The target was the biotinyl-binding domain of mitochondrial acetyl-CoA carboxylase from Saccharomyces cerevisiae.

Target sequence: LEAELNPTQVISPTPGKLVKYLVRSGDHVFAGQQYAEIEIMKMQMPLVAKSDGVIELLRQPGSIIEAGDVIAKLT

Starting minibinder sequence: SEKEMMAALMELIDVTQEVVSKVSKDNVKKKKKEFEKERNKVIDKHDKKFKKKGLKGFSKEERKELIEFSKKMFDSLVKKKLNQ

However plausible, the structures and binding effects described here were computed, not measured.

## Mutant 1

With p.Met10Lys, p.Glu68Lys and p.Phe69Leu, binding was expected to match that of the parent sequence, initially the starting design. Binder Leu69 kept phenylalanine's contacts with target Pro15, Ile40 and Met41 but lost Thr14, suggesting that a smaller hydrophobic residue could cover this patch. The other substituted positions made no lasting contact. The parent sequence was retained, as after every tie or loss.

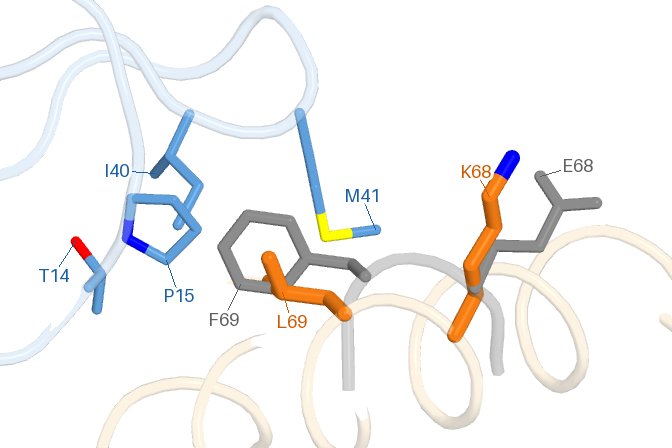
Substitutions p.Phe69Leu and p.Glu68Lys, old side chains gray and new orange, with target Thr14, Pro15, Ile40 and Met41 in blue. These views use one predicted model apiece and draw its polar contacts as dashes; the text follows the consensus of the predictions, so the two can differ.

## Mutant 2

Per the model, p.Lys32Arg, p.Arg39Val and p.Lys72Ala probably did not alter affinity. Alanine at binder position 72 no longer reached target Pro15, while positions 32 and 39 lay outside the interface. Either the lysine contributed little, or new contacts, including binder Gln84's hydrogen bond to target Glu4, compensated.

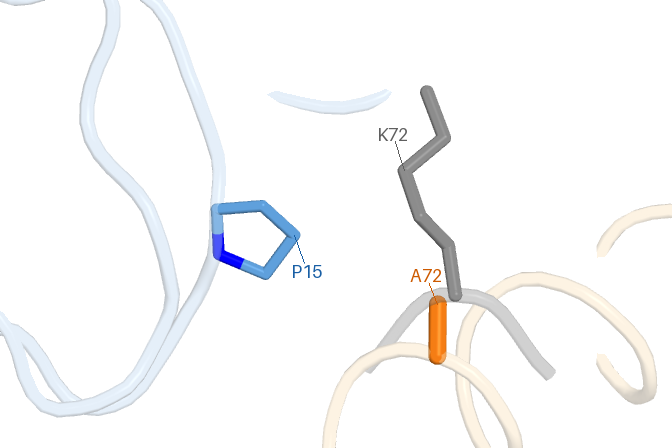
Substitution p.Lys72Ala with target Pro15.

## Mutant 3

The p.Lys64Gln and p.Phe69Leu mutant was modelled as equivalent to the parent sequence. Binder Leu69 again gave up target Thr14, and binder Leu66 took over from Leu9 against target Met41, apparently an even exchange. Position 64 stayed clear of the target.

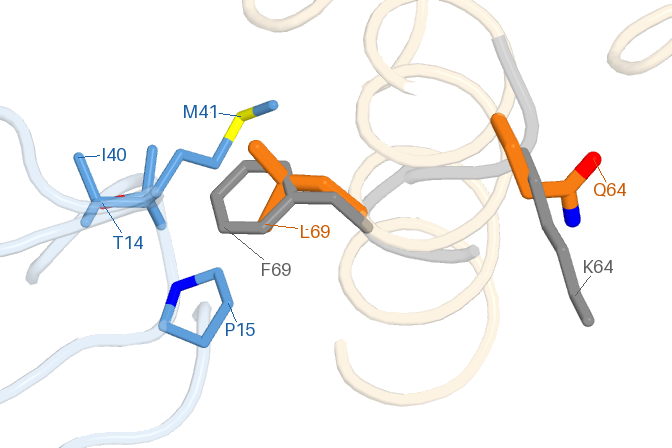
Substitutions p.Phe69Leu and p.Lys64Gln with target Thr14, Pro15, Ile40 and Met41.

## Mutant 4

With p.Glu65Ala and p.Phe69Leu, the predicted interaction was unaffected. Binder Leu69 repeated its earlier packing. Binder position 65 only grazed target Met41 as either glutamate or alanine, so its charge seemed unimportant.

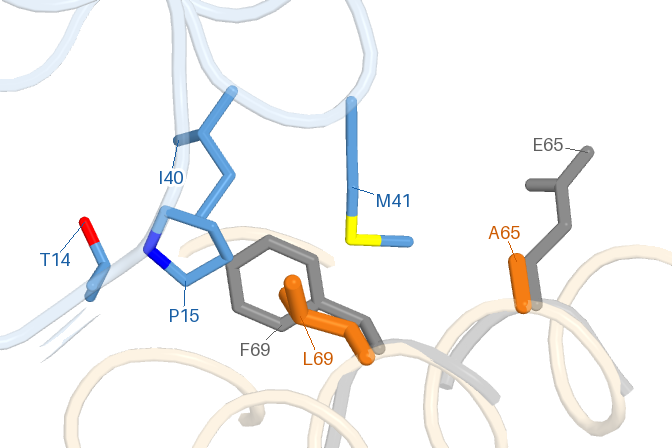
Substitutions p.Phe69Leu and p.Glu65Ala with target Thr14, Pro15, Ile40 and Met41.

## Mutant 5

For p.Leu9Ile with p.Ser76Met, binding was expected to be weaker than the parent sequence's. Binder Ile9 kept target Met41 but lost Ile40. Binder Met76 still touched target Ala67, without serine's hydrogen bond to its backbone. Binder Phe69, Lys72 and Met73 all lost target Pro15, perhaps because the bulkier methionine displaced helix 3, although neither substitution was tested alone.

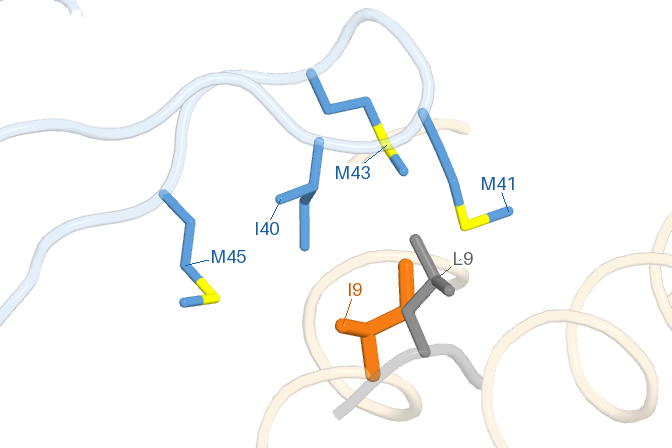
Substitution p.Leu9Ile with target Ile40, Met41, Met43 and Met45.

## Mutant 6

According to the model, p.Leu9Val, p.Lys64Gln and p.Lys72Arg probably boosted affinity. Binder Arg72 kept lysine's packing against target Pro15 and formed a salt bridge with target Glu66, which binder Lys80 relinquished. Arginine's longer reach and broad charged group plausibly let it serve both partners. Binder Val9 kept target Met41 but lost Ile40, and Gln64 made no persistent contact. All three substitutions entered the parent sequence, their individual contributions unresolved.

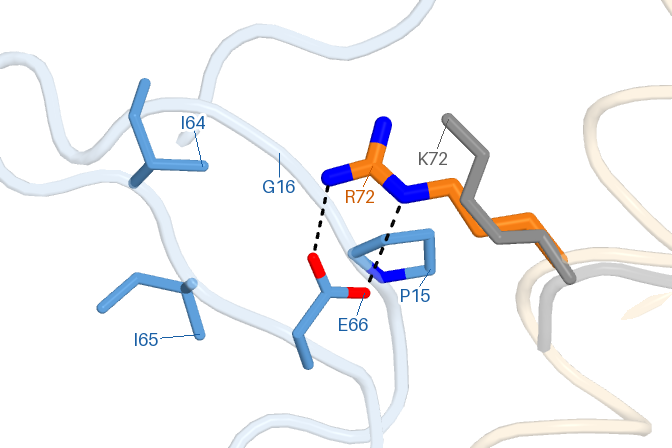
Substitution p.Lys72Arg with target Pro15 and Glu66.

## Mutant 7

The p.Lys31Arg and p.Ser76Gly mutant behaved as an improved binder in the predictions and became the parent sequence. Binder Gly76 lost the hydrogen bond to target Ala67 and only brushed Ala67 and Gly68. Meanwhile, binder Lys80 traded a salt bridge with target Asp69 for a hydrogen bond to target Gln9. Removing a side chain may have let helix 3 settle better against this loop, though an indirect effect of binder Arg31, outside the interface, remained possible.

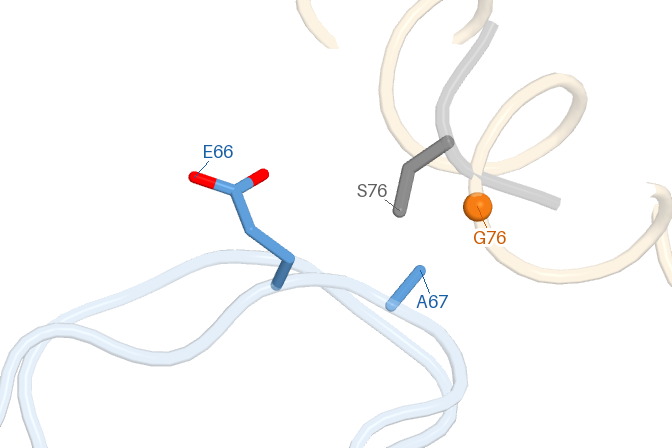
Substitution p.Ser76Gly with target Glu66 and Ala67.

## Mutant 8

After p.Phe69Trp and p.Lys80Asn, the computed interaction was essentially unchanged. Binder Trp69 preserved phenylalanine's packing and added a hydrogen bond to the backbone of target Pro15. Binder Asn80 bonded to the backbone of target Gly68 in place of target Gln9. These changes may have been individually neutral or have cancelled out.

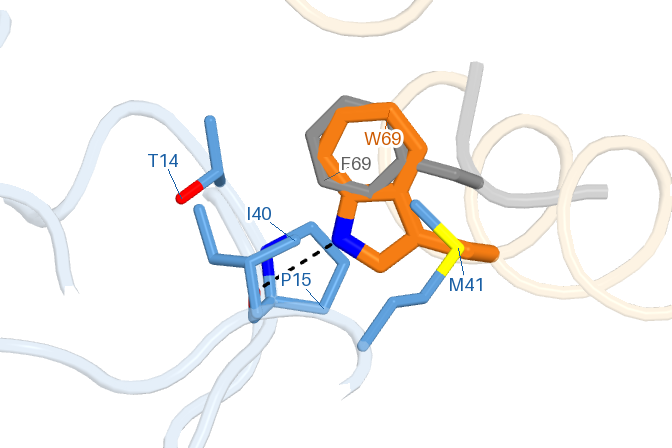
Substitution p.Phe69Trp with target Thr14, Pro15, Ile40 and Met41.

## Mutant 9

With p.Gln17Met and p.Arg72Tyr, expected binding was far weaker than the parent sequence's. Binder Met17 touched target Pro13 as well as Leu1. Binder Tyr72 still rested on target Pro15 but, being uncharged, could not form the salt bridge with Glu66. Binder Lys80 also lost its bond to target Gln9. Extra packing apparently could not replace these polar contacts.

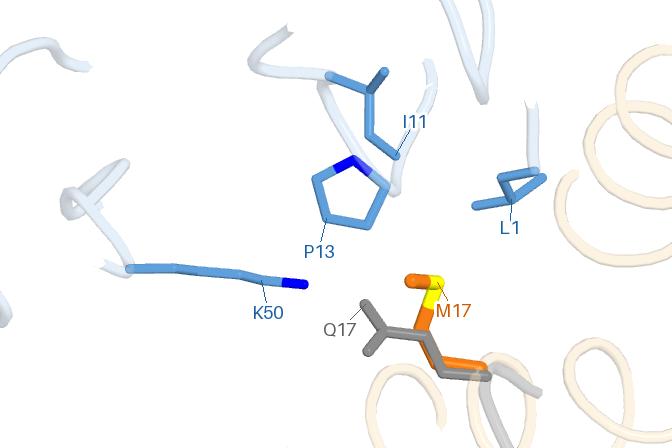
Substitution p.Gln17Met with target Leu1, Ile11 and Pro13.

## Mutant 10

Per the model, p.Ile13His and p.Gln17His probably left affinity unchanged. Binder Ile13 had lain against target Thr14 and Met45, whereas histidine merely skimmed Pro13 and Thr14. Binder His17 left target Leu1 and hydrogen-bonded to the backbone of Pro13, possibly offsetting that loss.

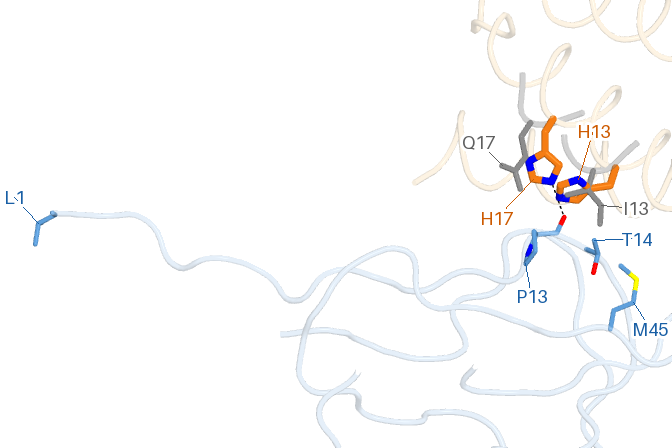
Substitutions p.Ile13His and p.Gln17His with target Leu1, Pro13, Thr14 and Met45.

## Mutant 11

The p.Glu2Tyr, p.Leu66Val and p.Leu77Tyr mutant was modelled as a severely compromised binder. Binder Tyr2 and Tyr77 kept the old packing and gained backbone hydrogen bonds to target Gln44 and Pro13, respectively, while binder position 66 still only grazed target Met41. However, binder Arg72 and Lys80 lost their polar links to target Glu66 and Gln9. Accommodating the large rings may have disturbed contacts worth more than those gained.

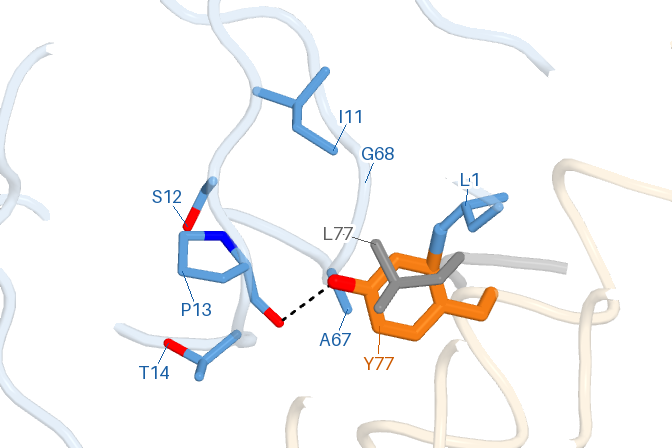
Substitution p.Leu77Tyr with target Leu1, Pro13, Ala67 and Gly68.

## Mutant 12

With p.Gln17Asp and p.Lys80Asn, the predicted interaction suffered. The shorter, charged Asp17 of the binder lost target Leu1, and binder Asn80 again exchanged target Gln9 for the Gly68 backbone, also touching Ile11. Because mutant 8 had tolerated asparagine, aspartate seemed the likelier cause, though it was not isolated.

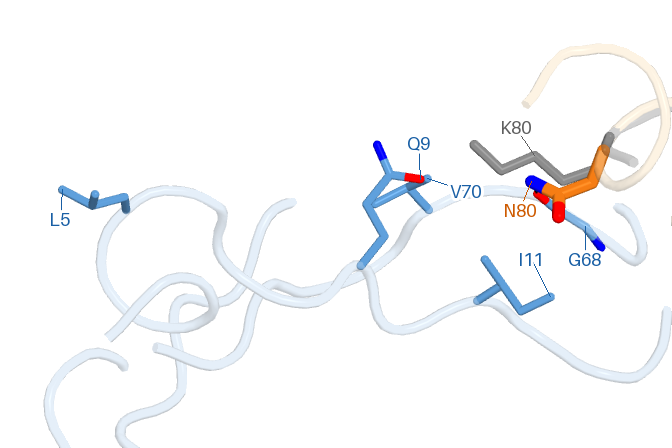
Substitution p.Lys80Asn with target Gln9, Ile11 and Gly68.

## Mutant 13

For p.Gln17Tyr with p.Glu65Leu, binding was expected to weaken. Binder Tyr17 left target Leu1 to hydrogen-bond with the Pro13 backbone, and binder Leu65 packed more closely on target Met41. The whole binder shifted, however, and its Lys80 lost target Gln9, so the local gains may have cost a better overall fit.

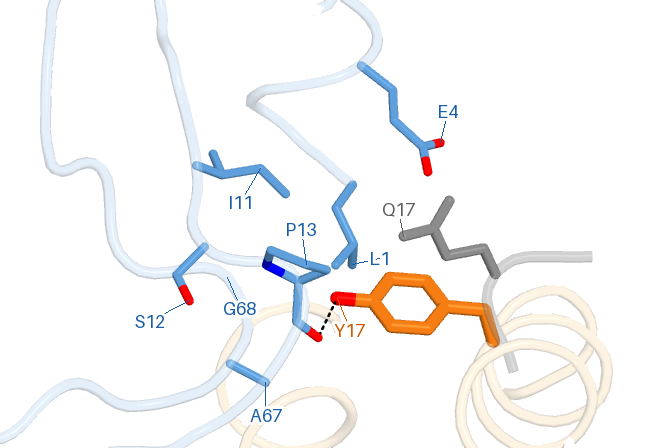
Substitution p.Gln17Tyr with target Leu1 and Pro13.

## Mutant 14

In the model, the reversions p.Arg72Lys and p.Gly76Ser probably lowered affinity. Binder Ser76 recovered its hydrogen bond to target Ala67, but binder Lys72 held only target Pro15, and binder Lys80 returned from target Gln9 to Glu66. This supported the value of Arg72 and Gly76 together without separating them.

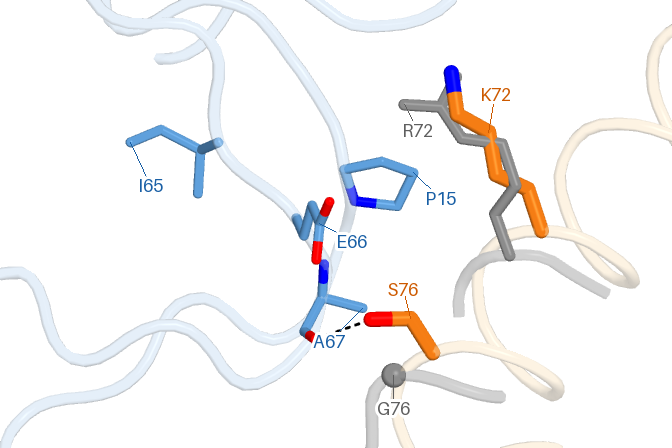
Substitutions p.Arg72Lys and p.Gly76Ser with target Pro15, Glu66 and Ala67.

## Mutant 15

The p.Asp14Pro and p.Met73Ile mutant was predicted to bind like the parent sequence. Binder Ile73 maintained methionine's contact with target Thr14, and position 14 stayed off the interface. Proline usually strains a helix, and the contacts did not explain its tolerance here.

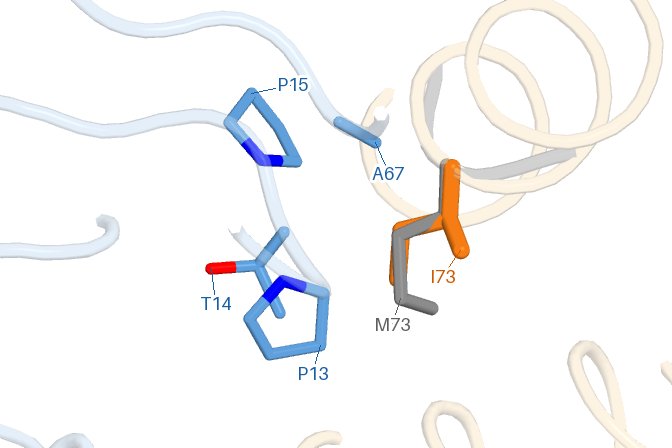
Substitution p.Met73Ile with target Pro13, Thr14, Pro15 and Ala67.

## Mutant 16

With p.Leu55Glu and p.Lys79Arg, the modelled interaction was unaffected. Neither binder position, 55 in a loop or 79 in helix 3, engaged the target consistently before or after, which probably explained the tie.

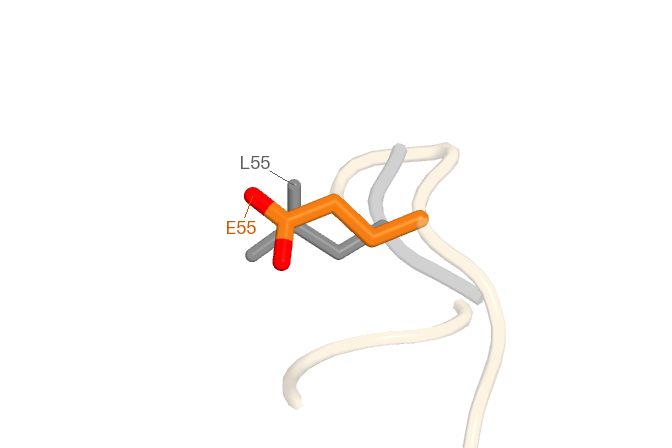
Substitution p.Leu55Glu, with no target residue near enough to draw.

## Mutant 17

For p.Phe69Leu with p.Met73Ile, binding was expected to be slightly stronger, and both entered the parent sequence. Binder Leu69 released target Thr14 while keeping Pro15, Ile40 and Met41. Binder Ile73 held target Thr14 and added Ala67. Elsewhere, binder Met6 and Glu65 gained packing on target Met45 and Met41, respectively. Each substitution had previously appeared only in ties, so these residues, a helical turn apart, may have complemented each other.

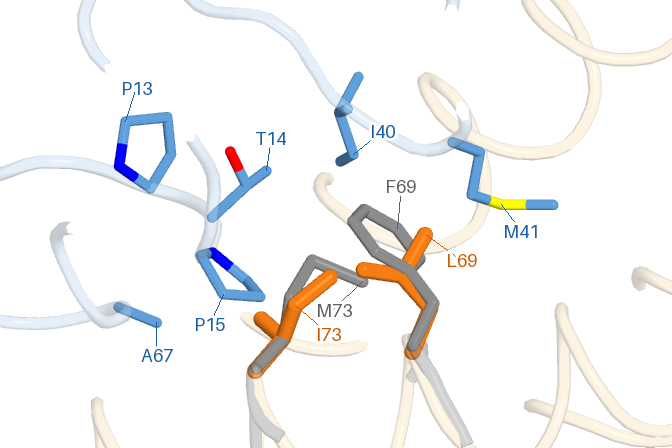
Substitutions p.Phe69Leu and p.Met73Ile with target Thr14, Pro15, Ile40, Met41 and Ala67.

## Mutant 18

Per the model, p.Glu2Lys and p.Glu62Asp probably did not change affinity. Binder position 2 lay against target Met43 with either charge, suggesting that the side chain's hydrocarbon portion made the contact. Position 62 found no lasting partner.

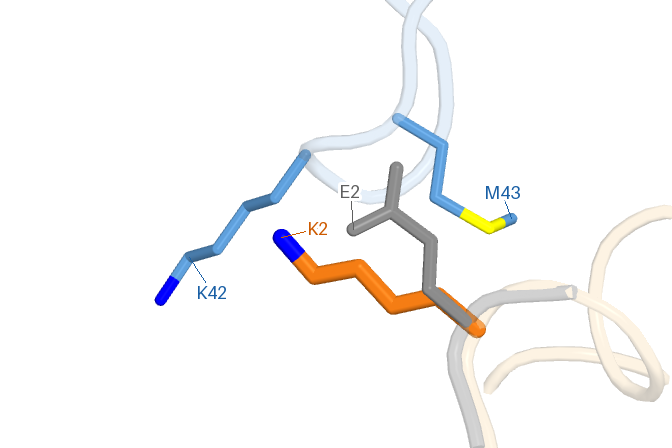
Substitution p.Glu2Lys with target Lys42 and Met43.

## What the predictions favored

Mutant 17 was the best design, predicted to bind far better than the start, with a confidently modelled interface. It carried p.Leu9Val, p.Lys31Arg, p.Lys64Gln, p.Phe69Leu, p.Lys72Arg, p.Met73Ile and p.Ser76Gly.

Final sequence: SEKEMMAAVMELIDVTQEVVSKVSKDNVKKRKKEFEKERNKVIDKHDKKFKKKGLKGFSKEERQELIELSKRIFDGLVKKKLNQ

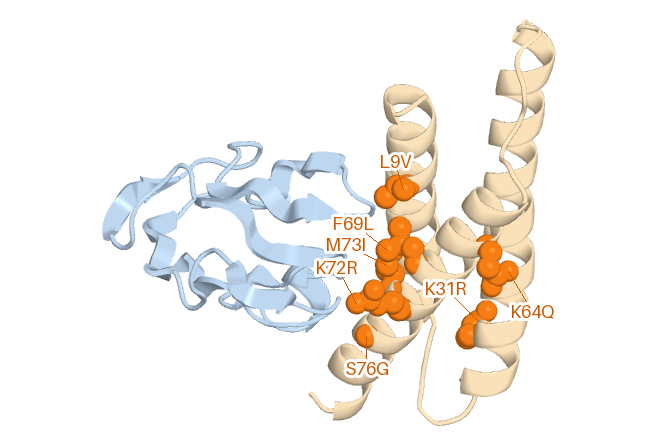
The final complex, target pale blue and binder pale orange, with side chains differing from the start as orange spheres.

On binder helix 3, the predictions favored hydrophobic residues at 69, 73 and 77, covering target Leu1, Thr14, Pro15, Ile40, Met41 and Ala67. Alongside these, they favored arginine at 72 to pair with target Glu66, glycine at 76 beside target Ala67, and a polar residue at 80, where lysine reached target Gln9. On helix 1, binder Met5, Met6 and Ile13 supplied nonpolar packing against the target's methionines, while binder Gln17 met target Leu1.

The predictions disfavored mutants that broke the Arg72 salt bridge, placed serine or methionine at binder position 76, introduced tyrosines at 2 and 77, or put methionine, aspartate or tyrosine at 17. Because substitutions always came in groups, these preferences remained inferences. Extra packing and hydrogen bonds were best avoided when they came at the expense of the salt bridge to target Glu66.